The cold shock domain-containing protein from Enterobacteriaceae posed a mixed chemical problem: nonpolar side chains lay exposed among charged ones on its strands, beside a loop containing prolines and polar groups. A nanobody had to cover the former while satisfying the hydrogen-bonding needs of the rest. All structures and binding effects here were computed, not measured, and may be mistaken.

Target sequence: MSYKMAGIVKNYNILSVKGLIIPPDSRKDDLLHISAVNPRQSELLIPGSSIEFCRINGNRGPVAANIYLF

Starting nanobody: EVQLVESGGGLVQPGRSLTLSCAASGFTFSIAFMGWYRQAPGKQRELVAAIKSDGTFDADSVKGRFTISRDNAKNSIYLQMNSLRPEDTALYYCAAITWEKTSKRYWGQGTQVTVSS

Co-folded model of the target and the binder:
């Protein structure tokens, strides 16, 4: 079961199109991939940006989905 | 209405310490995602440290030197800045992210920290 959460972009690599999210709860960062981000907001993916996201618990750890910057 | 009021900035010599404070009102402090950002002239505002319900984060540039902490009784967060360097010179902002029906990020007015001989 996933709920929307607020988090902070920890880092994002433009070349690999991947990064990490500092979550409000768990000790593990959520994986950020550009495919989960609103395409109109991709230029706003810088460290410190505020986001809403849903967590998907995958085989290789938590992954963020439905990412919106605010 | 959410309000954040920073204090504790000033002019200090390299190697010295400062403690920044941020008093928060208008939300339940224990559930807010809070942090410190800084902005030097001509640079983008950058995250320095953040505090959440079960942990903290420090940016690599300040790791080992700055410590964020929280006092829920006073609705306040703090930034202990040790071993200050000229590169730490910036306007320091307290920020909060509320989690309710609509997520919002709030900023304080900022407090200036200047590290110079």
């Amino acid at each position: 079961m996933s709920y929307k959460m607020a988090g902070i972009v920890k880092n994002y690599n433009i070349l690999s199109v991947k990064g990490l999210i500092i979550p409000p709860d768990s000790r593990k960062d959520d994986l950020l991939h550009i495919s989960a981000v609103n395409p109109r907001q991709s230029e706003l993916l810088i460290p410190g940006s505020s986001i809403e996201f849903c967590r998907i618990n995958g085989n290789r750890g938590p992954v963020a989905a439905n990412i919106y910057l605010f | 209405e959410v309000q954040l009021v920073e204090s504790g900035g000033g002019l200090v010599q390299p190697g010295r310490s400062l403690t920044l404070s941020c008093a928060a009102s208008g939300f339940t402090f224990s559930i807010a995602f809070m942090g410190w950002y800084r902005q030097a002239p001509g640079k983008q505002r950058e995250l320095v440290a953040a505090i959440k319900s079960d942990g903290t984060f420090d940016a690599d540039s300040v790791k080992g030197r700055f410590t964020i902490s929280r006092d829920n009784a006073k609705n306040s967060i703090y930034l202990q800045m040790n071993s200050l360097r000229p590169e730490d010179t910036a306007l320091y902002y307290c920020a909060a992210i509320t989690w309710e029906k609509t997520s919002k990020r709030y900023w304080g007015q900022g407090t200036q920290v200047t590290v110079s001989s």

Numbering is sequential along each chain, not by an antibody scheme. The starting nanobody was the first reference, meaning the best design so far.

## Round 1

The affinity of K52F+F57Y was estimated to be lower than that of the reference. Binder Lys52, in CDR2, had hydrogen-bonded to the backbone of target Pro23, Asp25 and Ser26. Phenylalanine, with no side-chain donor, only touched target Ile22. Binder Tyr57 kept the packing on target Lys10 and Ile22, making the lost bonds the likelier cause.

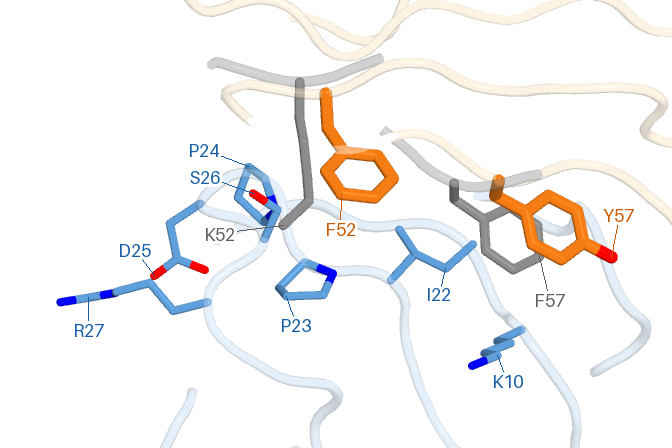
K52F+F57Y near target Lys10 and Ile22 to Arg27, with old side chains gray, new ones orange and target residues blue. The close-ups each come from a single predicted structure, whose polar contacts are dashed; the description keeps to bonds found in a majority of the models.

## Round 2

K52V+S103V was flagged for a large predicted loss of affinity. No reliable complex emerged. Valine could replace neither binder Lys52's bonds to the target loop nor the bond from Ser103, in CDR3, to target Glu52.

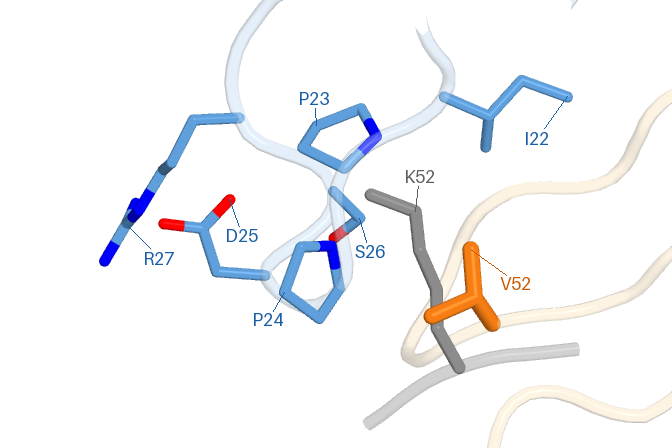
K52V beside target Ile22 to Arg27.

## Round 3

In the predictions, F33Y+K52I appeared to compromise binding severely. The binder could not be placed with confidence. Its Phe33, in CDR1, had covered target Gly7, Ile8, Ile22 and Pro24, and the effect of adding a hydroxyl could not be separated from that of losing the lysine.

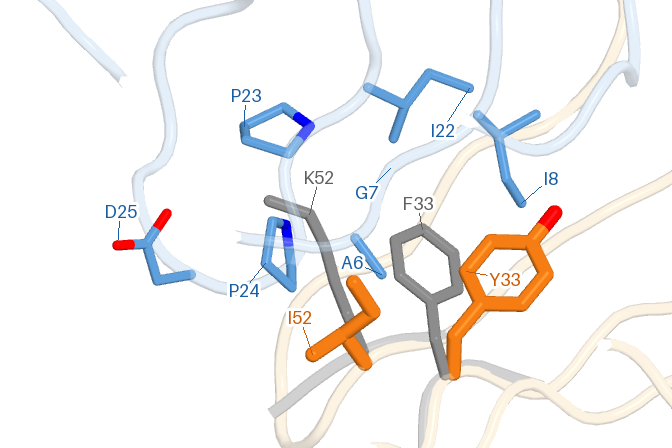
F33Y+K52I laid onto the reference pose, near target Gly7, Ile8, Ile22 and Pro24.

## Round 4

The estimated affinity of K52L+R105S fell far below the reference's. Its binding geometry was uncertain. Binder Arg105 had bonded to target Ser50 and the Gly48 backbone, so the pair probably weakened polar attachments on both the strands and the loop.

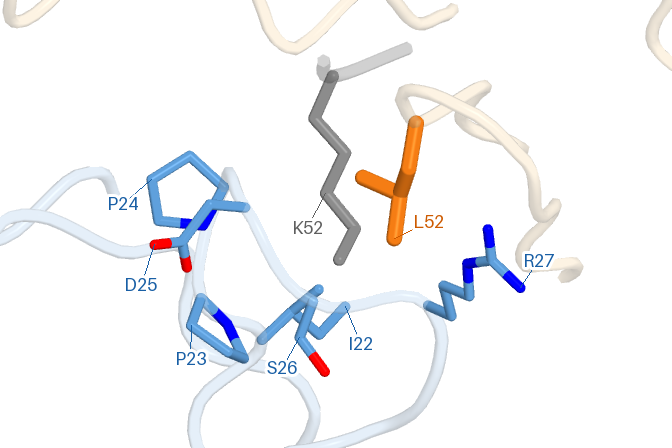
K52L beside target Ile22 to Arg27.

## Round 5

K52R+D54F registered a predicted affinity gain and became the reference. Binder Arg52 preserved hydrogen bonds to the backbone of target Pro23 and Ser26. Where binder Asp54 had only grazed the loop, Phe54 rested against target Asp25 and Ser26, and framework Leu47 also reached target Ile8. Added packing and the removal of a negative charge near target Asp25 may both have helped, though neither substitution was tested alone.

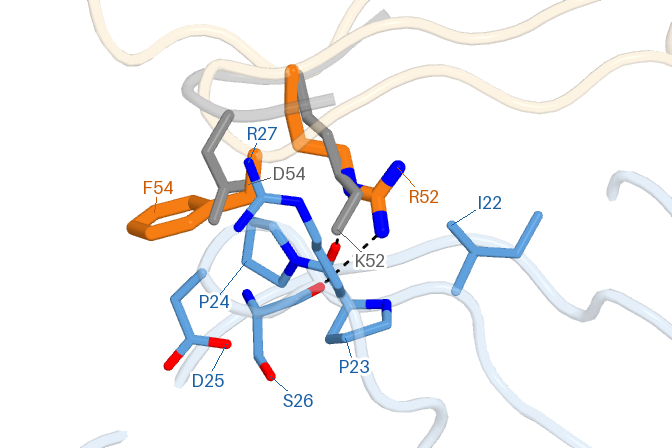
K52R+D54F beside target Ile22 to Arg27.

## Round 6

As modelled, F33S+R105K appeared to weaken binding greatly. Binder Ser33 exchanged broad nonpolar contact for a hydrogen bond to the target Ala6 backbone. Binder Lys105 held target Ser50 but lost the bond to Gly48. New contacts, including a salt bridge from binder Arg52 to target Asp29, evidently did not compensate.

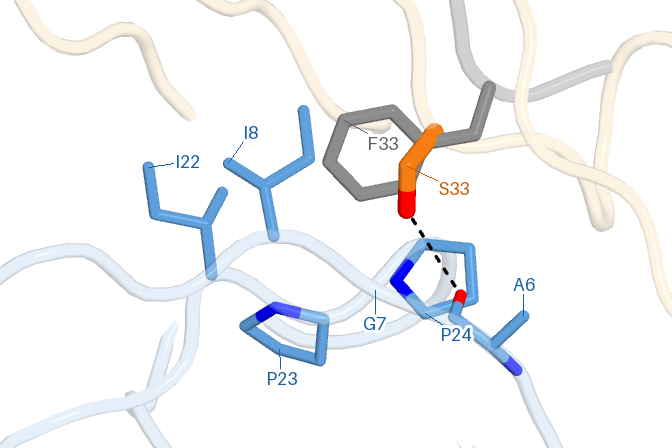
F33S near target Ala6 to Ile8 and Ile22 to Pro24.

## Round 7

Affinity for F33E+I97L was estimated to be far lower than the reference's. No dependable pose was found. Glutamate probably fitted poorly on the nonpolar patch beneath binder Phe33, while leucine reshaped a side chain that had touched target Ile8 and Phe70.

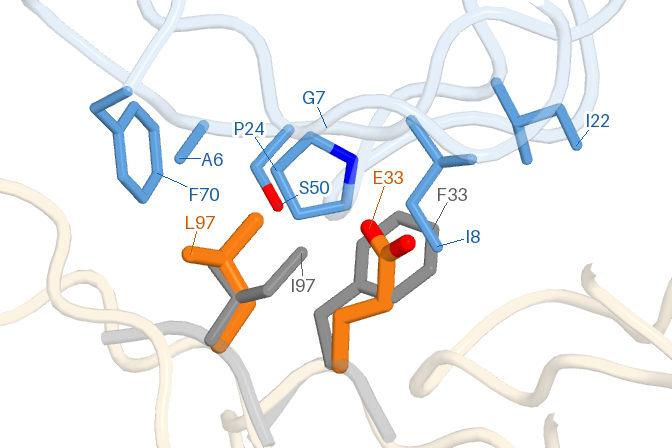
F33E+I97L laid onto the reference pose, near target Ile8, Ile22, Pro24 and Phe70.

## Round 8

F54W+F57T drew a flag for a steep drop in predicted affinity. Binder Trp54 kept its loop packing and bonded to the target Pro24 backbone, but Thr57 lost target Lys10 and Ile22, and binder Arg52 no longer lay against Pro24. Removing the ring at position 57 seemed the likelier cost.

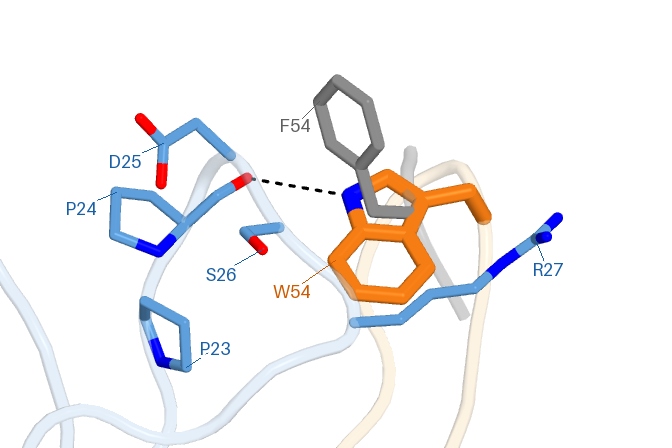
F54W beside target Pro23 to Arg27.

## Round 9

By computation, F54G+S103P appeared to compromise binding. Binder Gly54 and Ser53 formed backbone bonds with target Pro24, but the ring's packing was gone. Binder Pro103 still touched target Glu52 and Phe70, without serine's hydrogen bond. Either loss could have mattered.

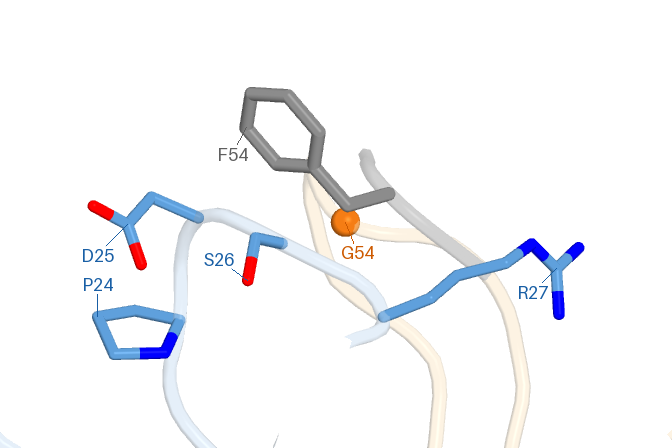
F54G beside target Pro24 to Arg27.

## Round 10

T102D+S103H was estimated to bind far more weakly than the reference. Binder His103 kept the bond to target Glu52 and added contact with Lys4, Met5 and Ala6, while binder position 102 stayed off the interface. Binder Trp99 lost target Met5 and binder Leu47 lost target Ile8, but the contacts did not clearly explain so large a decline.

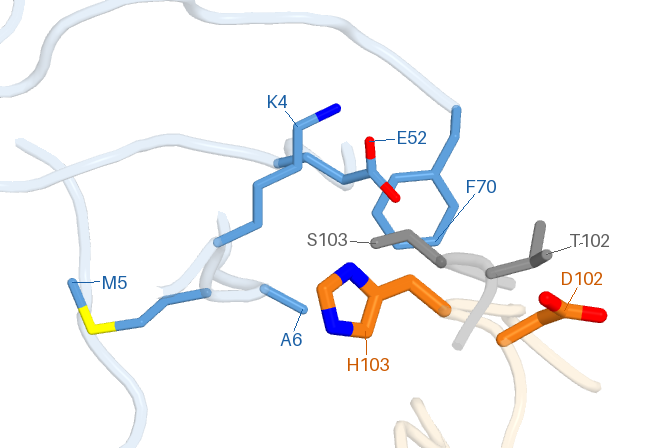
T102D+S103H near target Lys4, Met5, Ala6, Glu52 and Phe70.

## Round 11

A large predicted affinity loss was flagged for F57M+S103L. The complex could not be modelled confidently. The pair removed the ring lying on target Lys10 and Ile22 along with the hydroxyl bonded to target Glu52.

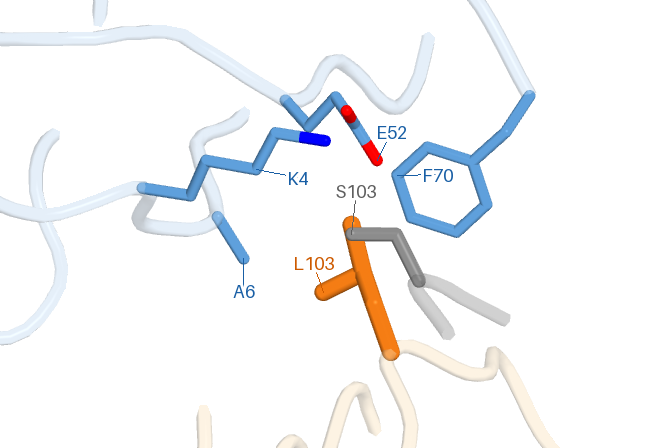
S103L near target Lys4, Ala6, Glu52 and Phe70.

## Round 12

In the models, R52P+S103R appeared to damage binding badly. Binder Pro52 touched target Pro24 but lacked arginine's bonds to the loop. Binder Arg103 formed a salt bridge with target Glu52, yet binder Trp99 again lost target Met5, suggesting that bulk at position 103 disturbed CDR3.

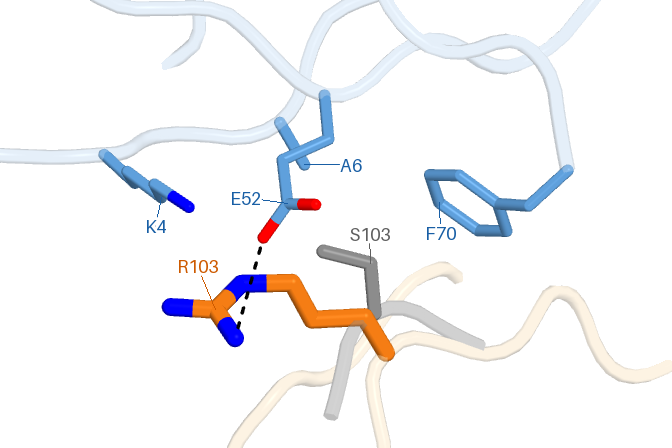
S103R near target Lys4, Ala6, Glu52 and Phe70.

## Round 13

The affinity estimate for F33S+F57Y lay far below the reference's. No trustworthy pose resulted. Binder Tyr57 had preserved its contacts in round 1, so suspicion fell mainly on the loss of nonpolar bulk at position 33.

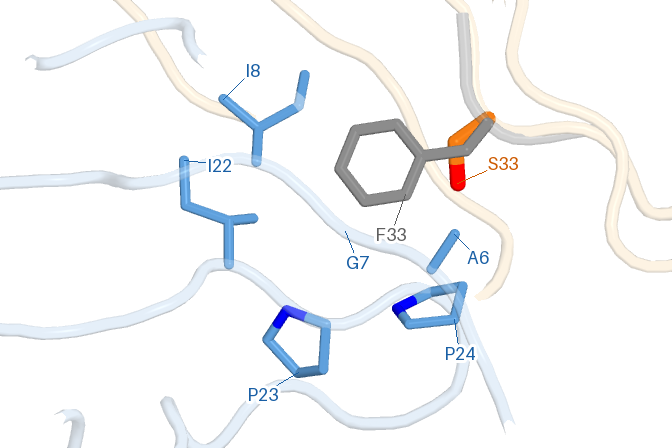
F33S laid onto the reference pose, near target Gly7, Ile8, Ile22 and Pro24.

## Round 14

F33S+F54S was marked as a major loss in predicted affinity. Its placement was unresolved, plausibly because small polar side chains replaced rings that had covered both the target's nonpolar patch and its loop.

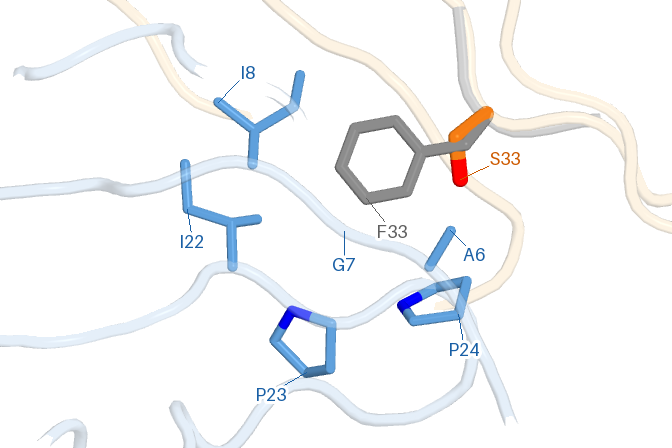
F33S laid onto the reference pose, near target Ala6 to Ile8 and Ile22 to Pro24.

## Round 15

According to the calculations, R52V+F54S appeared to reduce binding sharply. Binder Val52 kept contact with target Pro24 but lost the backbone bonds, and Ser54 only brushed target Ser26. Little of CDR2's hold on the loop remained.

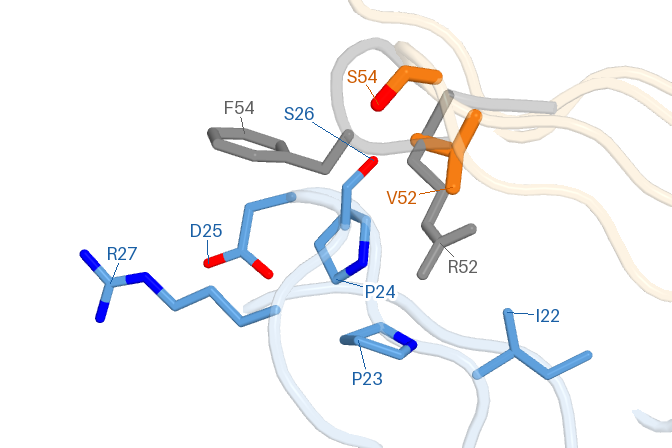
R52V+F54S beside target Ile22 to Arg27.

## Round 16

The affinity of F33I+K104R was estimated to exceed the reference's, and both substitutions were carried forward. Binder Ile33 retained target Gly7, Ile8 and Pro24 while giving up Ile22 and Pro23, suggesting that a nonpolar side chain sufficed without a ring. Binder Arg104, like the lysine, scarcely reached target Phe70. Target Ser50 gained packing from binder Ile97 but lost its bond to binder Arg105. These changes did not readily explain the gain.

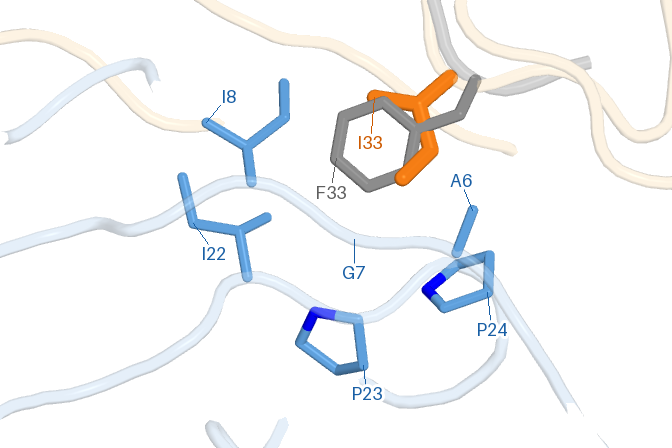
F33I near target Ala6 to Ile8 and Ile22 to Pro24.

## Round 17

I97V+W99F was flagged for a predicted affinity gain and became the reference. Binder Val97 kept target Ile8 and Ser50 and added Ala6. Binder Phe99 kept target Met5 and Ala6, left Pro24 and picked up Lys4 and Glu52. The smaller side chains may together have seated CDR3 better on the strands, although binder Arg105 lost its bond to target Gly48.

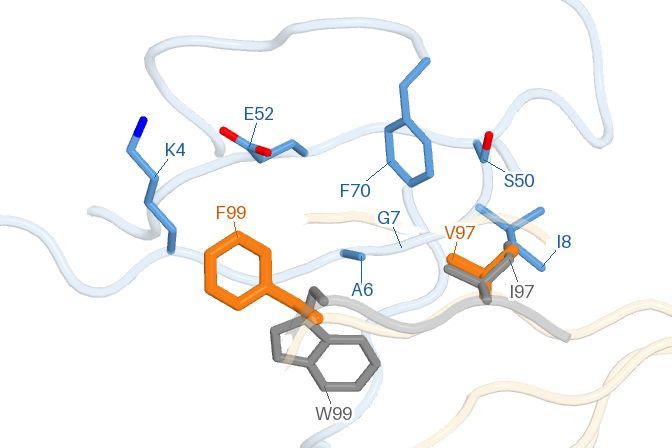
I97V+W99F near target Lys4, Ala6, Ile8, Ser50 and Glu52.

## Round 18

In prediction, F57E+V97Y appeared to undermine binding severely. No convincing complex formed. Glutamate removed the ring that had met target Lys10 and Ile22, and tyrosine may have been too large for valine's place among target Ala6, Ile8 and Ser50.

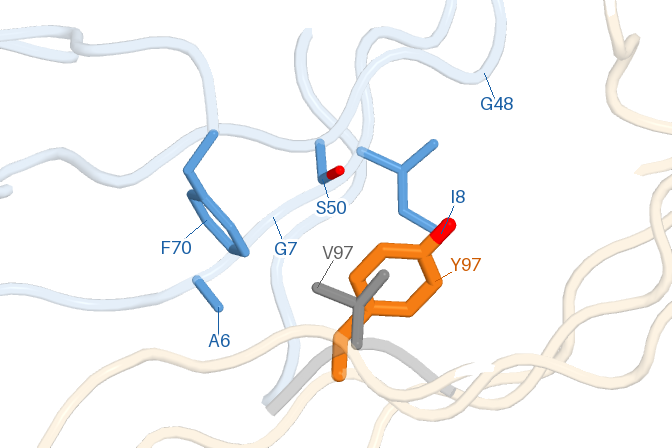
V97Y near target Ala6, Ile8, Gly48, Ser50 and Phe70.

## The resulting design

The best design came from round 17 and carried F33I+K52R+D54F+I97V+W99F+K104R. It had a confidently modelled interface and was predicted to bind far better than the start.

Final nanobody: EVQLVESGGGLVQPGRSLTLSCAASGFTFSIAIMGWYRQAPGKQRELVAAIRSFGTFDADSVKGRFTISRDNAKNSIYLQMNSLRPEDTALYYCAAVTFEKTSRRYWGQGTQVTVSS

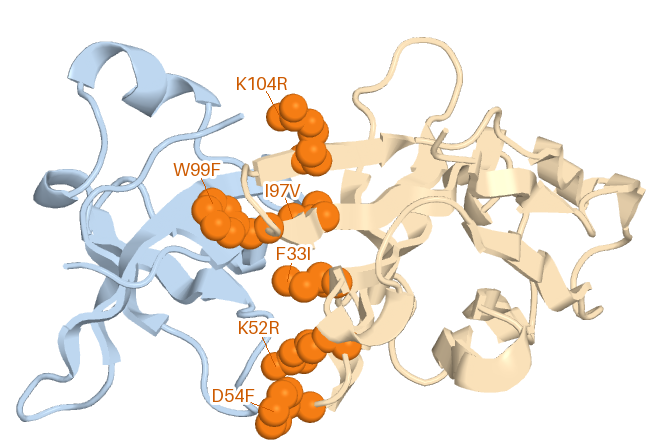
The whole final complex, with the target pale blue, the binder pale orange and side chains that differ from the start as orange spheres.

## What the target wanted

At the target loop, the predictions favored a long, positively charged hydrogen-bond donor at binder position 52, best as arginine paired with Phe54. Along the strands they favored nonpolar packing: binder Ile33 over target Gly7 and Ile8, Phe57 against target Lys10 and Ile22, and Val97 with Phe99 around target Ala6. Polar contacts completed the interface, with binder Ser103 bonded to target Glu52 and binder Arg105 to target Ser50 in the final model. Framework Tyr37 and Leu47 met target Gly48 but were never varied.

The predictions disfavored nonpolar residues at binder position 52, serine or glutamate at 33, glycine or serine at 54, loss of the ring at 57, tyrosine at 97 and every replacement tried at 103 or 105. Because substitutions always came in pairs, each of these preferences remained an inference. New salt bridges did not rescue designs that had given up nonpolar coverage or the side-chain bonds to the loop backbone.